Client: The site poses an awkward chemical problem. Greasy and aromatic side chains sit beside a run of lysines on one side and a cluster of acids on the other, so a binder has to cover oily surface and answer both charges at once. The target is an addiction module antidote protein from Actinomycetota, the antitoxin half of a toxin-antitoxin pair, and the binder is a 66-residue minibinder.

Target sequence: MDLSEKYKKFDAADYLKDLDDVAAFLEGALEDSLEDPTAVPHALGIIARSQNMSELARRVGMSRDGLYKALSTDGNPTWSTILKVTNALGLRFELHSVA

Starting binder sequence: RVRVLFELDADGKTIIQRDENGRKVAEVPAQPGREYEFVDSEKHRYLAVPVRAKDGSIELWVRELN

Backbone model:
């Protein structure tokens, strides 16, 4: 009764309440991706759990199980998959010069 | 407006806290059973406890403080 009575299991997806939250979460993962190539796929998996997975998979052209696996910690999604997922969420990448 | 988030990294070994702009503001080891306090940008306080699950993975449990 200790932790489960006063605590709940943390799931970052529970804190992604609107698209601005999702965008900020993904931007943090992009910053991490300079040192961790799994950061963006991992973040997209969390984001996908905050959404309707069946609908997202349909829009991307994948089975629900296939999308879930691709966005898991052990997944290795292609860049095409990443772009399709972000587009289906209503997001797009923007590049800004640092010079 | 994005709230301060905390998360486990992909390996489950580090708790990462981010600010409202998604920037990393803290990294602490995810030691099972140890309580870590975090504060979001709206001054909400949280306690986070890493817990070792039966499958050996680490999961994070959280409660909000007043």

Consultant: Every structure and every outcome we discuss is computed by a prediction model; none is measured in a laboratory. "The template" means the best design so far, and each variant is compared with it. At the outset the template is the starting binder, for which the model finds no trustworthy placement on the target, so its contacts can't be read.

Client: The first variant is L5I plus K24E. Leu5 is in the binder's first strand and Lys24 in a loop. What happens?

Consultant: It scores below the template, which stays as it is. The variant has no reliable placement either, so the contacts offer no explanation. K24E reverses a charge while L5I only reshapes a greasy side chain, but the pair can't be separated here.

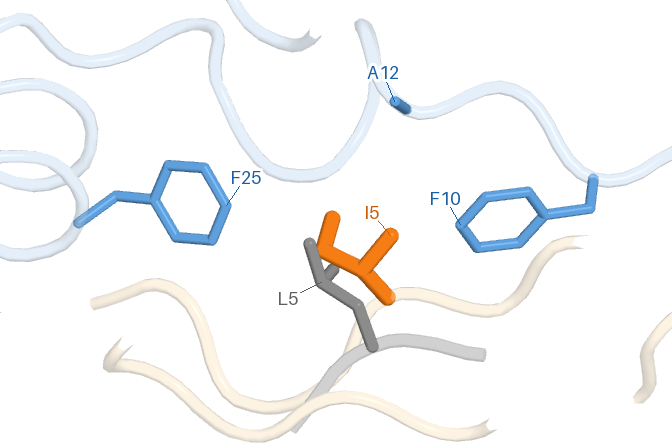
Close-up of L5I, with the old side chain in gray, the new one in orange and the target's Phe10, Ala12 and Phe25 in blue. These views use one predicted model apiece and draw its polar contacts as dashes; the text goes by what most predictions agree on, which may be fewer bonds.

Client: Next is R1S plus L5I plus V51A, again on the starting binder. Residue 1 is at the loop-like beginning of the chain, and Val51 is in strand 5. The old contacts are still unreadable.

Consultant: This variant scores above the template and replaces it, so Ser1, Ile5 and Ala51 are carried forward. A readable interface now appears, yet the new residues do little in it: Ser1 and Ile5 hold no lasting contact with the target, and Ala51 only brushes the target's Leu3. The contacts don't say which substitution helps, and L5I also features in the weaker first variant.

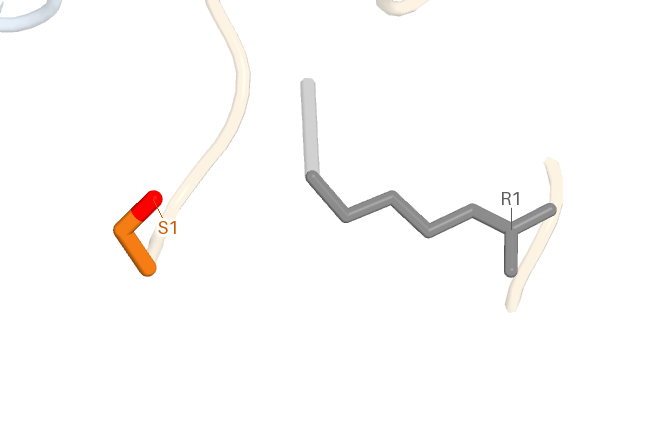
Close-up of R1S, where no target residue is close enough to be drawn.

Client: Now E7D plus R18K plus E35A. In the template, Glu7 in strand 1 lies against the target's Phe25. Arg18 in strand 2 covers the same phenylalanine and forms a salt bridge with the target's Asp32. Glu35, in a loop, hydrogen-bonds to the target's Tyr7.

Consultant: The modelled interface deteriorates sharply, and the template stands. No dependable placement survives, so there are no new contacts to read. A likely reason is that all three new side chains are smaller, leaving less to reach Phe25, Asp32 and Tyr7, though the shares of blame are unknown.

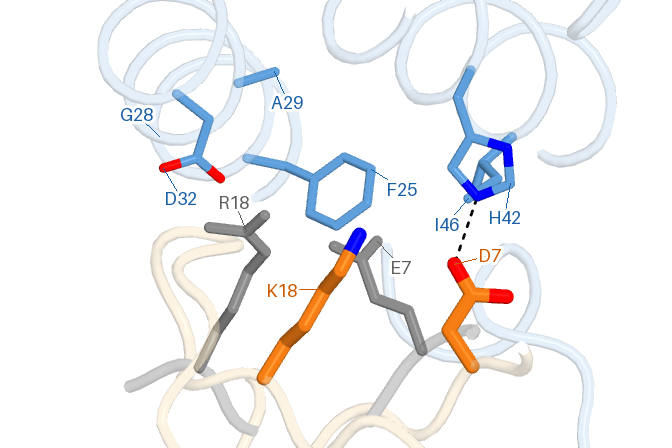
Close-up of E7D and R18K, with the target's Phe25, Gly28, Ala29, Asp32, His42 and Ile46.

Client: What about E7I plus N21W plus V62Q? Glu7 is the residue against Phe25, and Asn21 is a loop residue in light contact with the target's Ala24. Val62, in strand 6, pairs backbone to backbone with the target's Lys8 and rests its side chain on Phe10.

Consultant: This one also scores far below the template, which is kept. The placement is lost again. Gln62 may contribute, since it puts a polar side chain where a greasy one covered Phe10, but three substitutions changed together and none can be singled out.

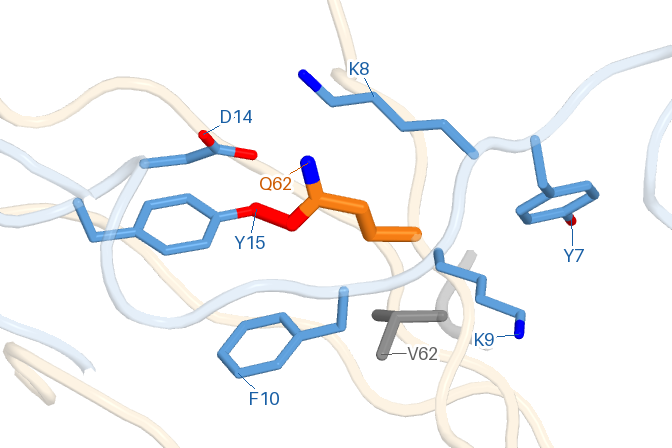
Close-up of V62Q, with the target's Tyr7, Lys8, Lys9, Phe10, Asp14 and Tyr15.

Client: The next variant is D9Q plus L47P plus E59Q. Asp9, in a loop, just reaches the target's His42, and Leu47, in strand 5, just reaches Tyr7. Glu59, in strand 6, lies along the target's Lys9 and forms a salt bridge with it.

Consultant: The template survives this too, because the variant falls far below it, with no believable placement. Gln59 is nearly the size of glutamate but carries no charge, so it can't form the salt bridge with Lys9. That is a plausible part of the loss, not a proven one.

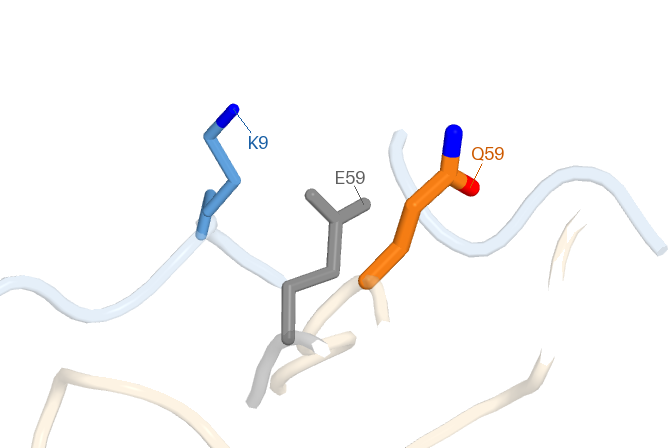
Close-up of E59Q, with the target's Lys9.

Client: Here is a single substitution, E20V. Glu20 is in a loop and makes only slight contact with the target's Ala24.

Consultant: The modelled interface deteriorates badly and the template is unchanged. The variant gives no clear placement, and so slight a contact doesn't explain so large a drop.

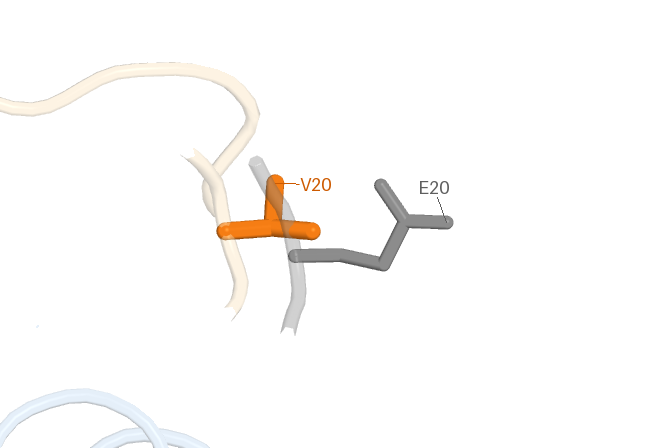
Close-up of E20V, where no target residue is close enough to be drawn.

Client: Then V4A plus A10L plus R18M. Val4, in the loop-like stretch before strand 1, rests on the target's Tyr15. Ala10, in the loop after that strand, rests on His42. Arg18 has its contacts with Phe25 and Asp32.

Consultant: Scoring far below the template, this variant is dropped, and its placement is uncertain. Met18 could still cover Phe25 but has no charge to pair with Asp32, which probably hurts. The changes at 4 and 10 may matter as well.

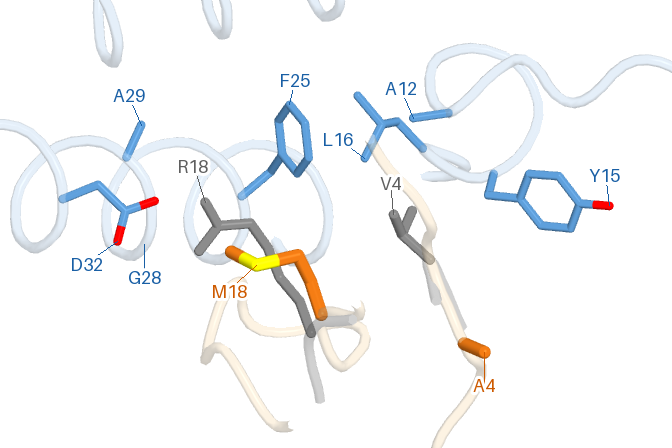
Close-up of R18M and V4A, with the target's Ala12, Tyr15, Leu16, Phe25, Gly28, Ala29 and Asp32.

Client: Position 10 comes up alone in A10D. The old alanine is the one against the target's His42.

Consultant: A10D scores below the template, a plain loss rather than a collapse in rank, and the template remains. The model no longer commits to a placement. Aspartate brings charge and extra bulk to a spot occupied by a small, non-polar side chain, and that may be what costs it.

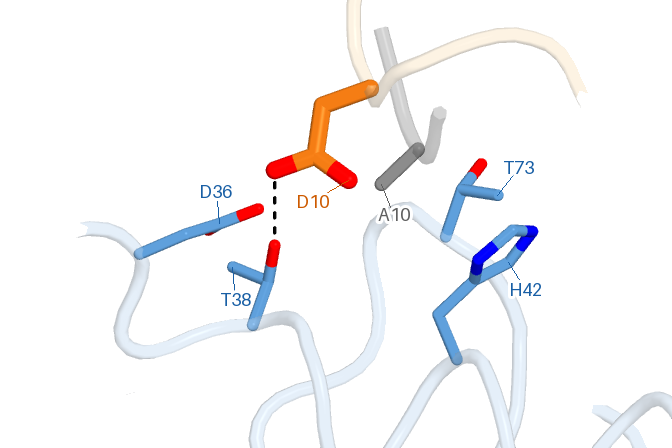
Close-up of A10D, with the target's Asp36, Thr38, His42 and Thr73.

Client: Now R3V. Arg3 is in the loop-like lead-in to strand 1, lightly touching the target's Tyr15 and Asp21.

Consultant: The variant scores below the template, which holds its place. No secure placement is found. Valine removes all polarity from the side chain, a possible reason, though the original contacts are too light to settle it.

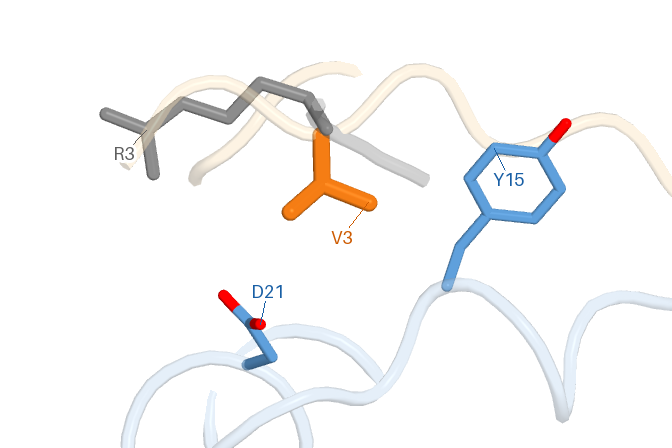
Close-up of R3V, with the target's Tyr15 and Asp21.

Client: Consider N21S plus E35K plus L60A. Asn21 has its light touch on Ala24, and Glu35 its hydrogen bond to Tyr7. Leu60, in strand 6, pairs backbone to backbone with the target's Phe10 and also covers that residue with its side chain.

Consultant: The modelled interface deteriorates, and the template is retained. This time the new pose is readable, and the binder has shifted. Ala60 keeps the backbone pairing but not the side-chain cover, while Ser21 and Lys35 hold nothing firmly. Elsewhere, Leu8 moves onto Phe10, Phe38 onto Tyr15, and Ser41 hydrogen-bonds to Asp21. In exchange, Phe6 leaves Phe10, Glu7 leaves Phe25, and Leu8 loses its backbone hydrogen bond to His42. Alanine's smaller greasy surface over Phe10 is one likely factor among the three substitutions.

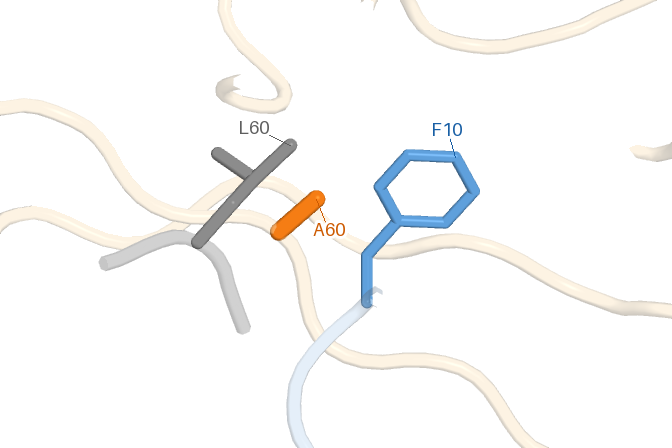
Close-up of L60A, with the target's Phe10.

Client: Position 3 again, with the charge reversed: R3E. The arginine's light contacts are with Tyr15 and Asp21 of the target.

Consultant: R3E scores level with the template, so nothing is carried forward. Glu3 has no lasting contact. Since an acid does about as well as a base here, attraction between Arg3 and Asp21 seems to count for little.

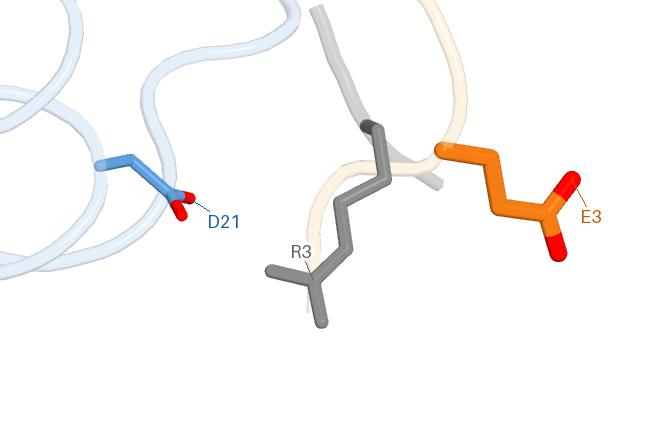
Close-up of R3E, with the target's Asp21.

Client: And E20L plus G22N? Both are in the loop after strand 2. Glu20 slightly touches Ala24, and Gly22 slightly touches Ala24 and Gly28 of the target.

Consultant: Below the template once more, and not adopted. The placement becomes unreliable. Asn22 adds a side chain where glycine has none, which may crowd the target's small residues, but Leu20 changes at the same time.

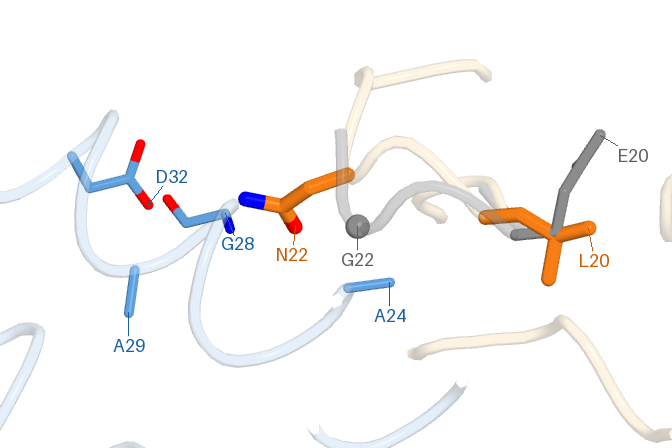
Close-up of G22N and E20L, with the target's Ala24, Gly28, Ala29 and Asp32.

Client: Position 7 now changes alone, as E7H. Glu7 lies against the target's Phe25.

Consultant: The modelled interface improves greatly, and E7H joins the template. His7 stays on Phe25 and also reaches the target's Ile46. Its aromatic ring probably suits these greasy neighbors better than glutamate's charged group does.

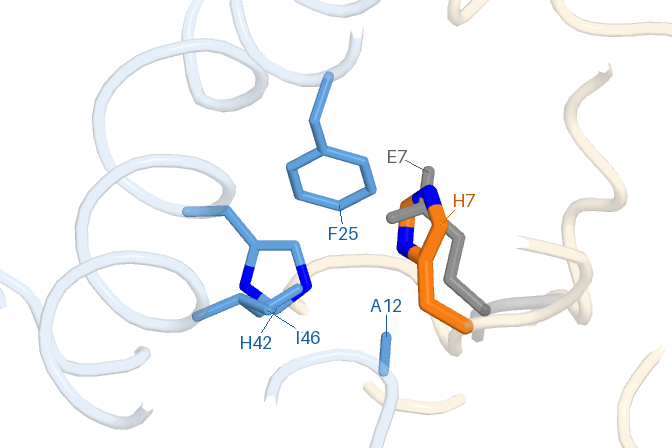
Close-up of E7H, with the target's Ala12, Phe25, His42 and Ile46.

Client: On that template, take V2S plus D9Y plus R63K. Val2, near the start of the chain, rests on Tyr15, and Asp9 barely meets His42. Arg63, in strand 6, lies across the target's Lys6 and Tyr7.

Consultant: It scores far below the template, which keeps its residues. Ser2 loses its hold, Tyr9 lands on Asp32, and Lys63 covers Tyr7 but no longer Lys6. Arg18 gains a hydrogen bond to Gly28's backbone, packing against that glycine, and a salt bridge with Glu31. Against that, His7 comes away from both Phe25 and Ile46, and Leu8 loses its backbone bond to His42. Giving up the greasy contacts of His7 fits the large drop, whichever substitution triggers it.

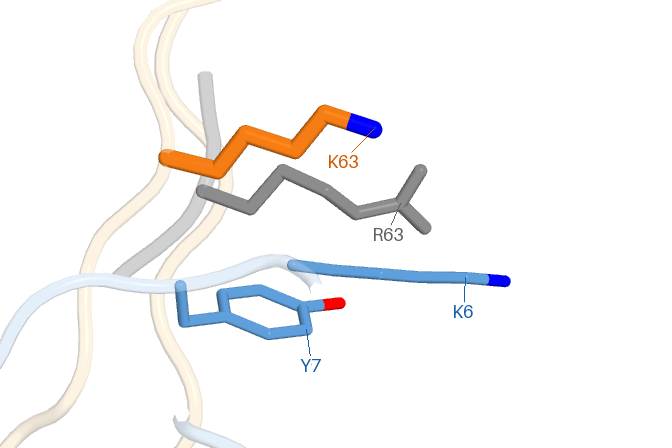
Close-up of R63K, with the target's Lys6 and Tyr7.

Client: Next, L47N alone. Leu47, in strand 5, makes marginal contact with the target's Tyr7.

Consultant: There is no real change in score, so the template keeps its leucine. Asn47 sits more fully against Tyr7, but that brings no visible gain. The position seems to accept either a greasy or a polar side chain.

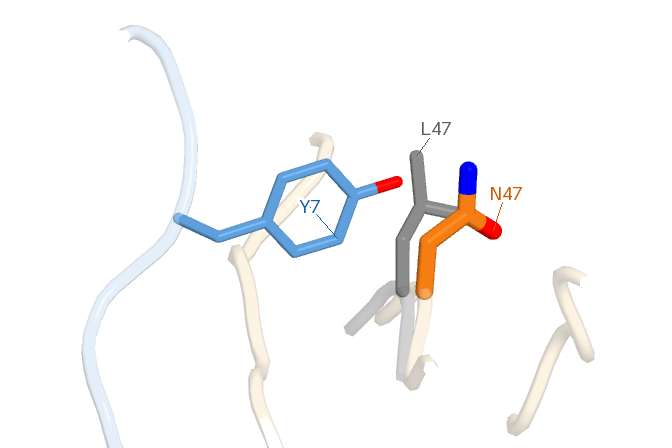
Close-up of L47N, with the target's Tyr7.

Client: Then V4T plus Q31E. In the current template neither Val4 nor Gln31, a loop residue, has a lasting contact with the target.

Consultant: The variant scores above the template and takes its place, with Thr4 and Glu31 carried forward. Neither new residue touches the target steadily. The differences are next door and farther off: Ile5 now rests on Tyr15, while Lys24 gives up a salt bridge with Asp32. The added greasy contact may help, but the contacts don't show which substitution matters.

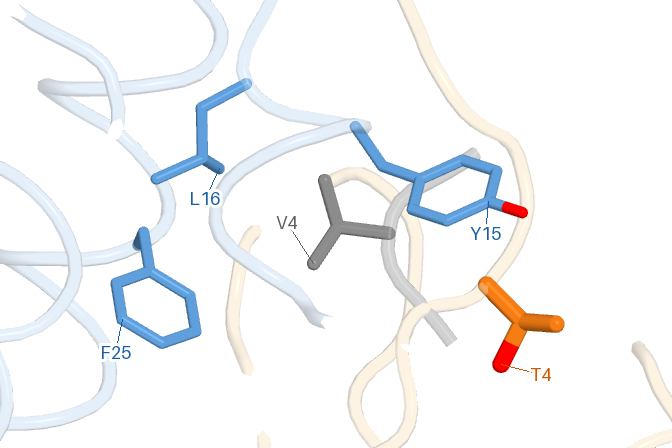
Close-up of V4T, with the target's Tyr15, Leu16 and Phe25.

Client: What does K43G do? Lys43 is in strand 5 and has no steady contact with the target.

Consultant: The score is essentially unmoved, and the template keeps Lys43. Gly43 makes no steady contact either, in keeping with a position outside the interface.

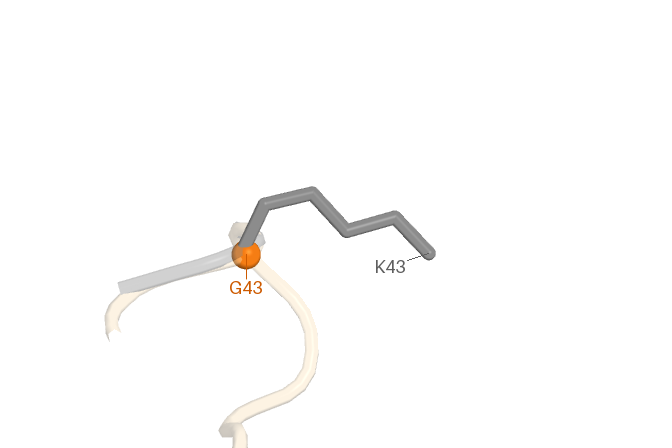
Close-up of K43G, where no target residue is close enough to be drawn.

Client: And T14S, in strand 2, where Thr14 likewise has no steady contact?

Consultant: It draws even with the template, so Thr14 stays. Ser14 also stays clear of the target, and the substitution is a mild one, trading one small hydroxyl side chain for another.

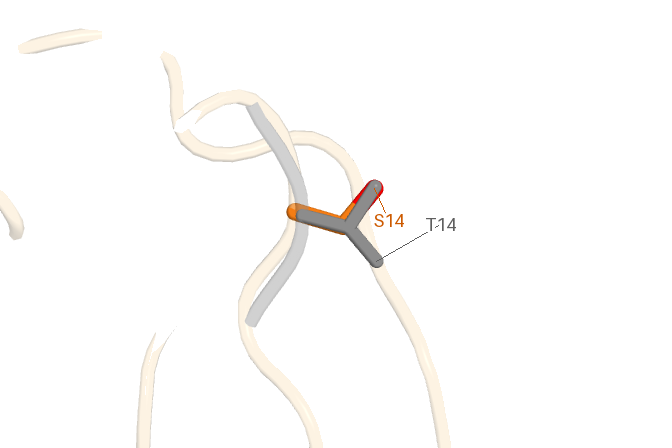
Close-up of T14S, where no target residue is close enough to be drawn.

Client: Which design comes out on top, then?

Consultant: The template with V4T and Q31E, which also carries R1S, L5I, V51A and E7H. It scores far above the starting binder, and the model is now confident of its interface.

Best design sequence: SVRTIFHLDADGKTIIQRDENGRKVAEVPAEPGREYEFVDSEKHRYLAVPARAKDGSIELWVRELN

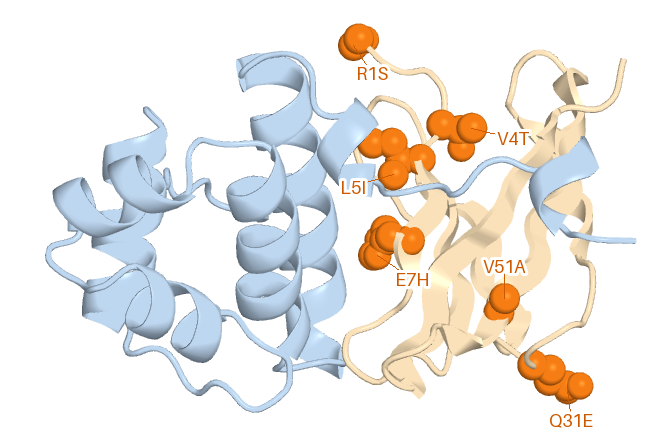
The whole complex, with the target in pale blue, the binder in pale orange and the side chains that differ from the start as orange spheres.

Client: What does this target want from a binder?

Consultant: The predictions favor two strands doing most of the work. In strand 1, Ile5 covers the target's Ala12, Tyr15 and Phe25, Phe6 covers Phe10, and His7 covers Phe25 and Ile46. Greasy or aromatic side chains fit there, and the clearest single lesson is histidine over glutamate at 7. Leu8 adds a backbone hydrogen bond to His42. In strand 6, Leu60 and Val62 pair with the target's backbone at Phe10 and Lys8, with Val62 also covering Phe10. Trp61 spreads over Leu3, Ser4, Tyr7, Lys8 and Lys9, helped by Val49 on Leu3 and Tyr7; neither Trp61 nor Val49 is ever varied, so their importance is inferred from contacts alone.

Charge matters at the edges. The modelled interface has an acid at 59 facing Lys9 and an arginine at 18 facing Asp32, while Glu35 hydrogen-bonds to Tyr7 and Arg63 lies over Lys6 and Tyr7. Variants that alter these residues all score lower, but always with other substitutions, so the case for each is suggestive.

As for what to avoid, the predictions disfavor a charged residue at 10, where a small non-polar one meets His42, and valine at 3 or 20, even though both positions touch the target only lightly. Polar replacements for the greasy residues at 2 and 62 appear only in losing combinations, so caution is reasonable there. Positions 14, 43 and 47 tolerate the single changes tried, which makes them poor places to look for a large predicted gain.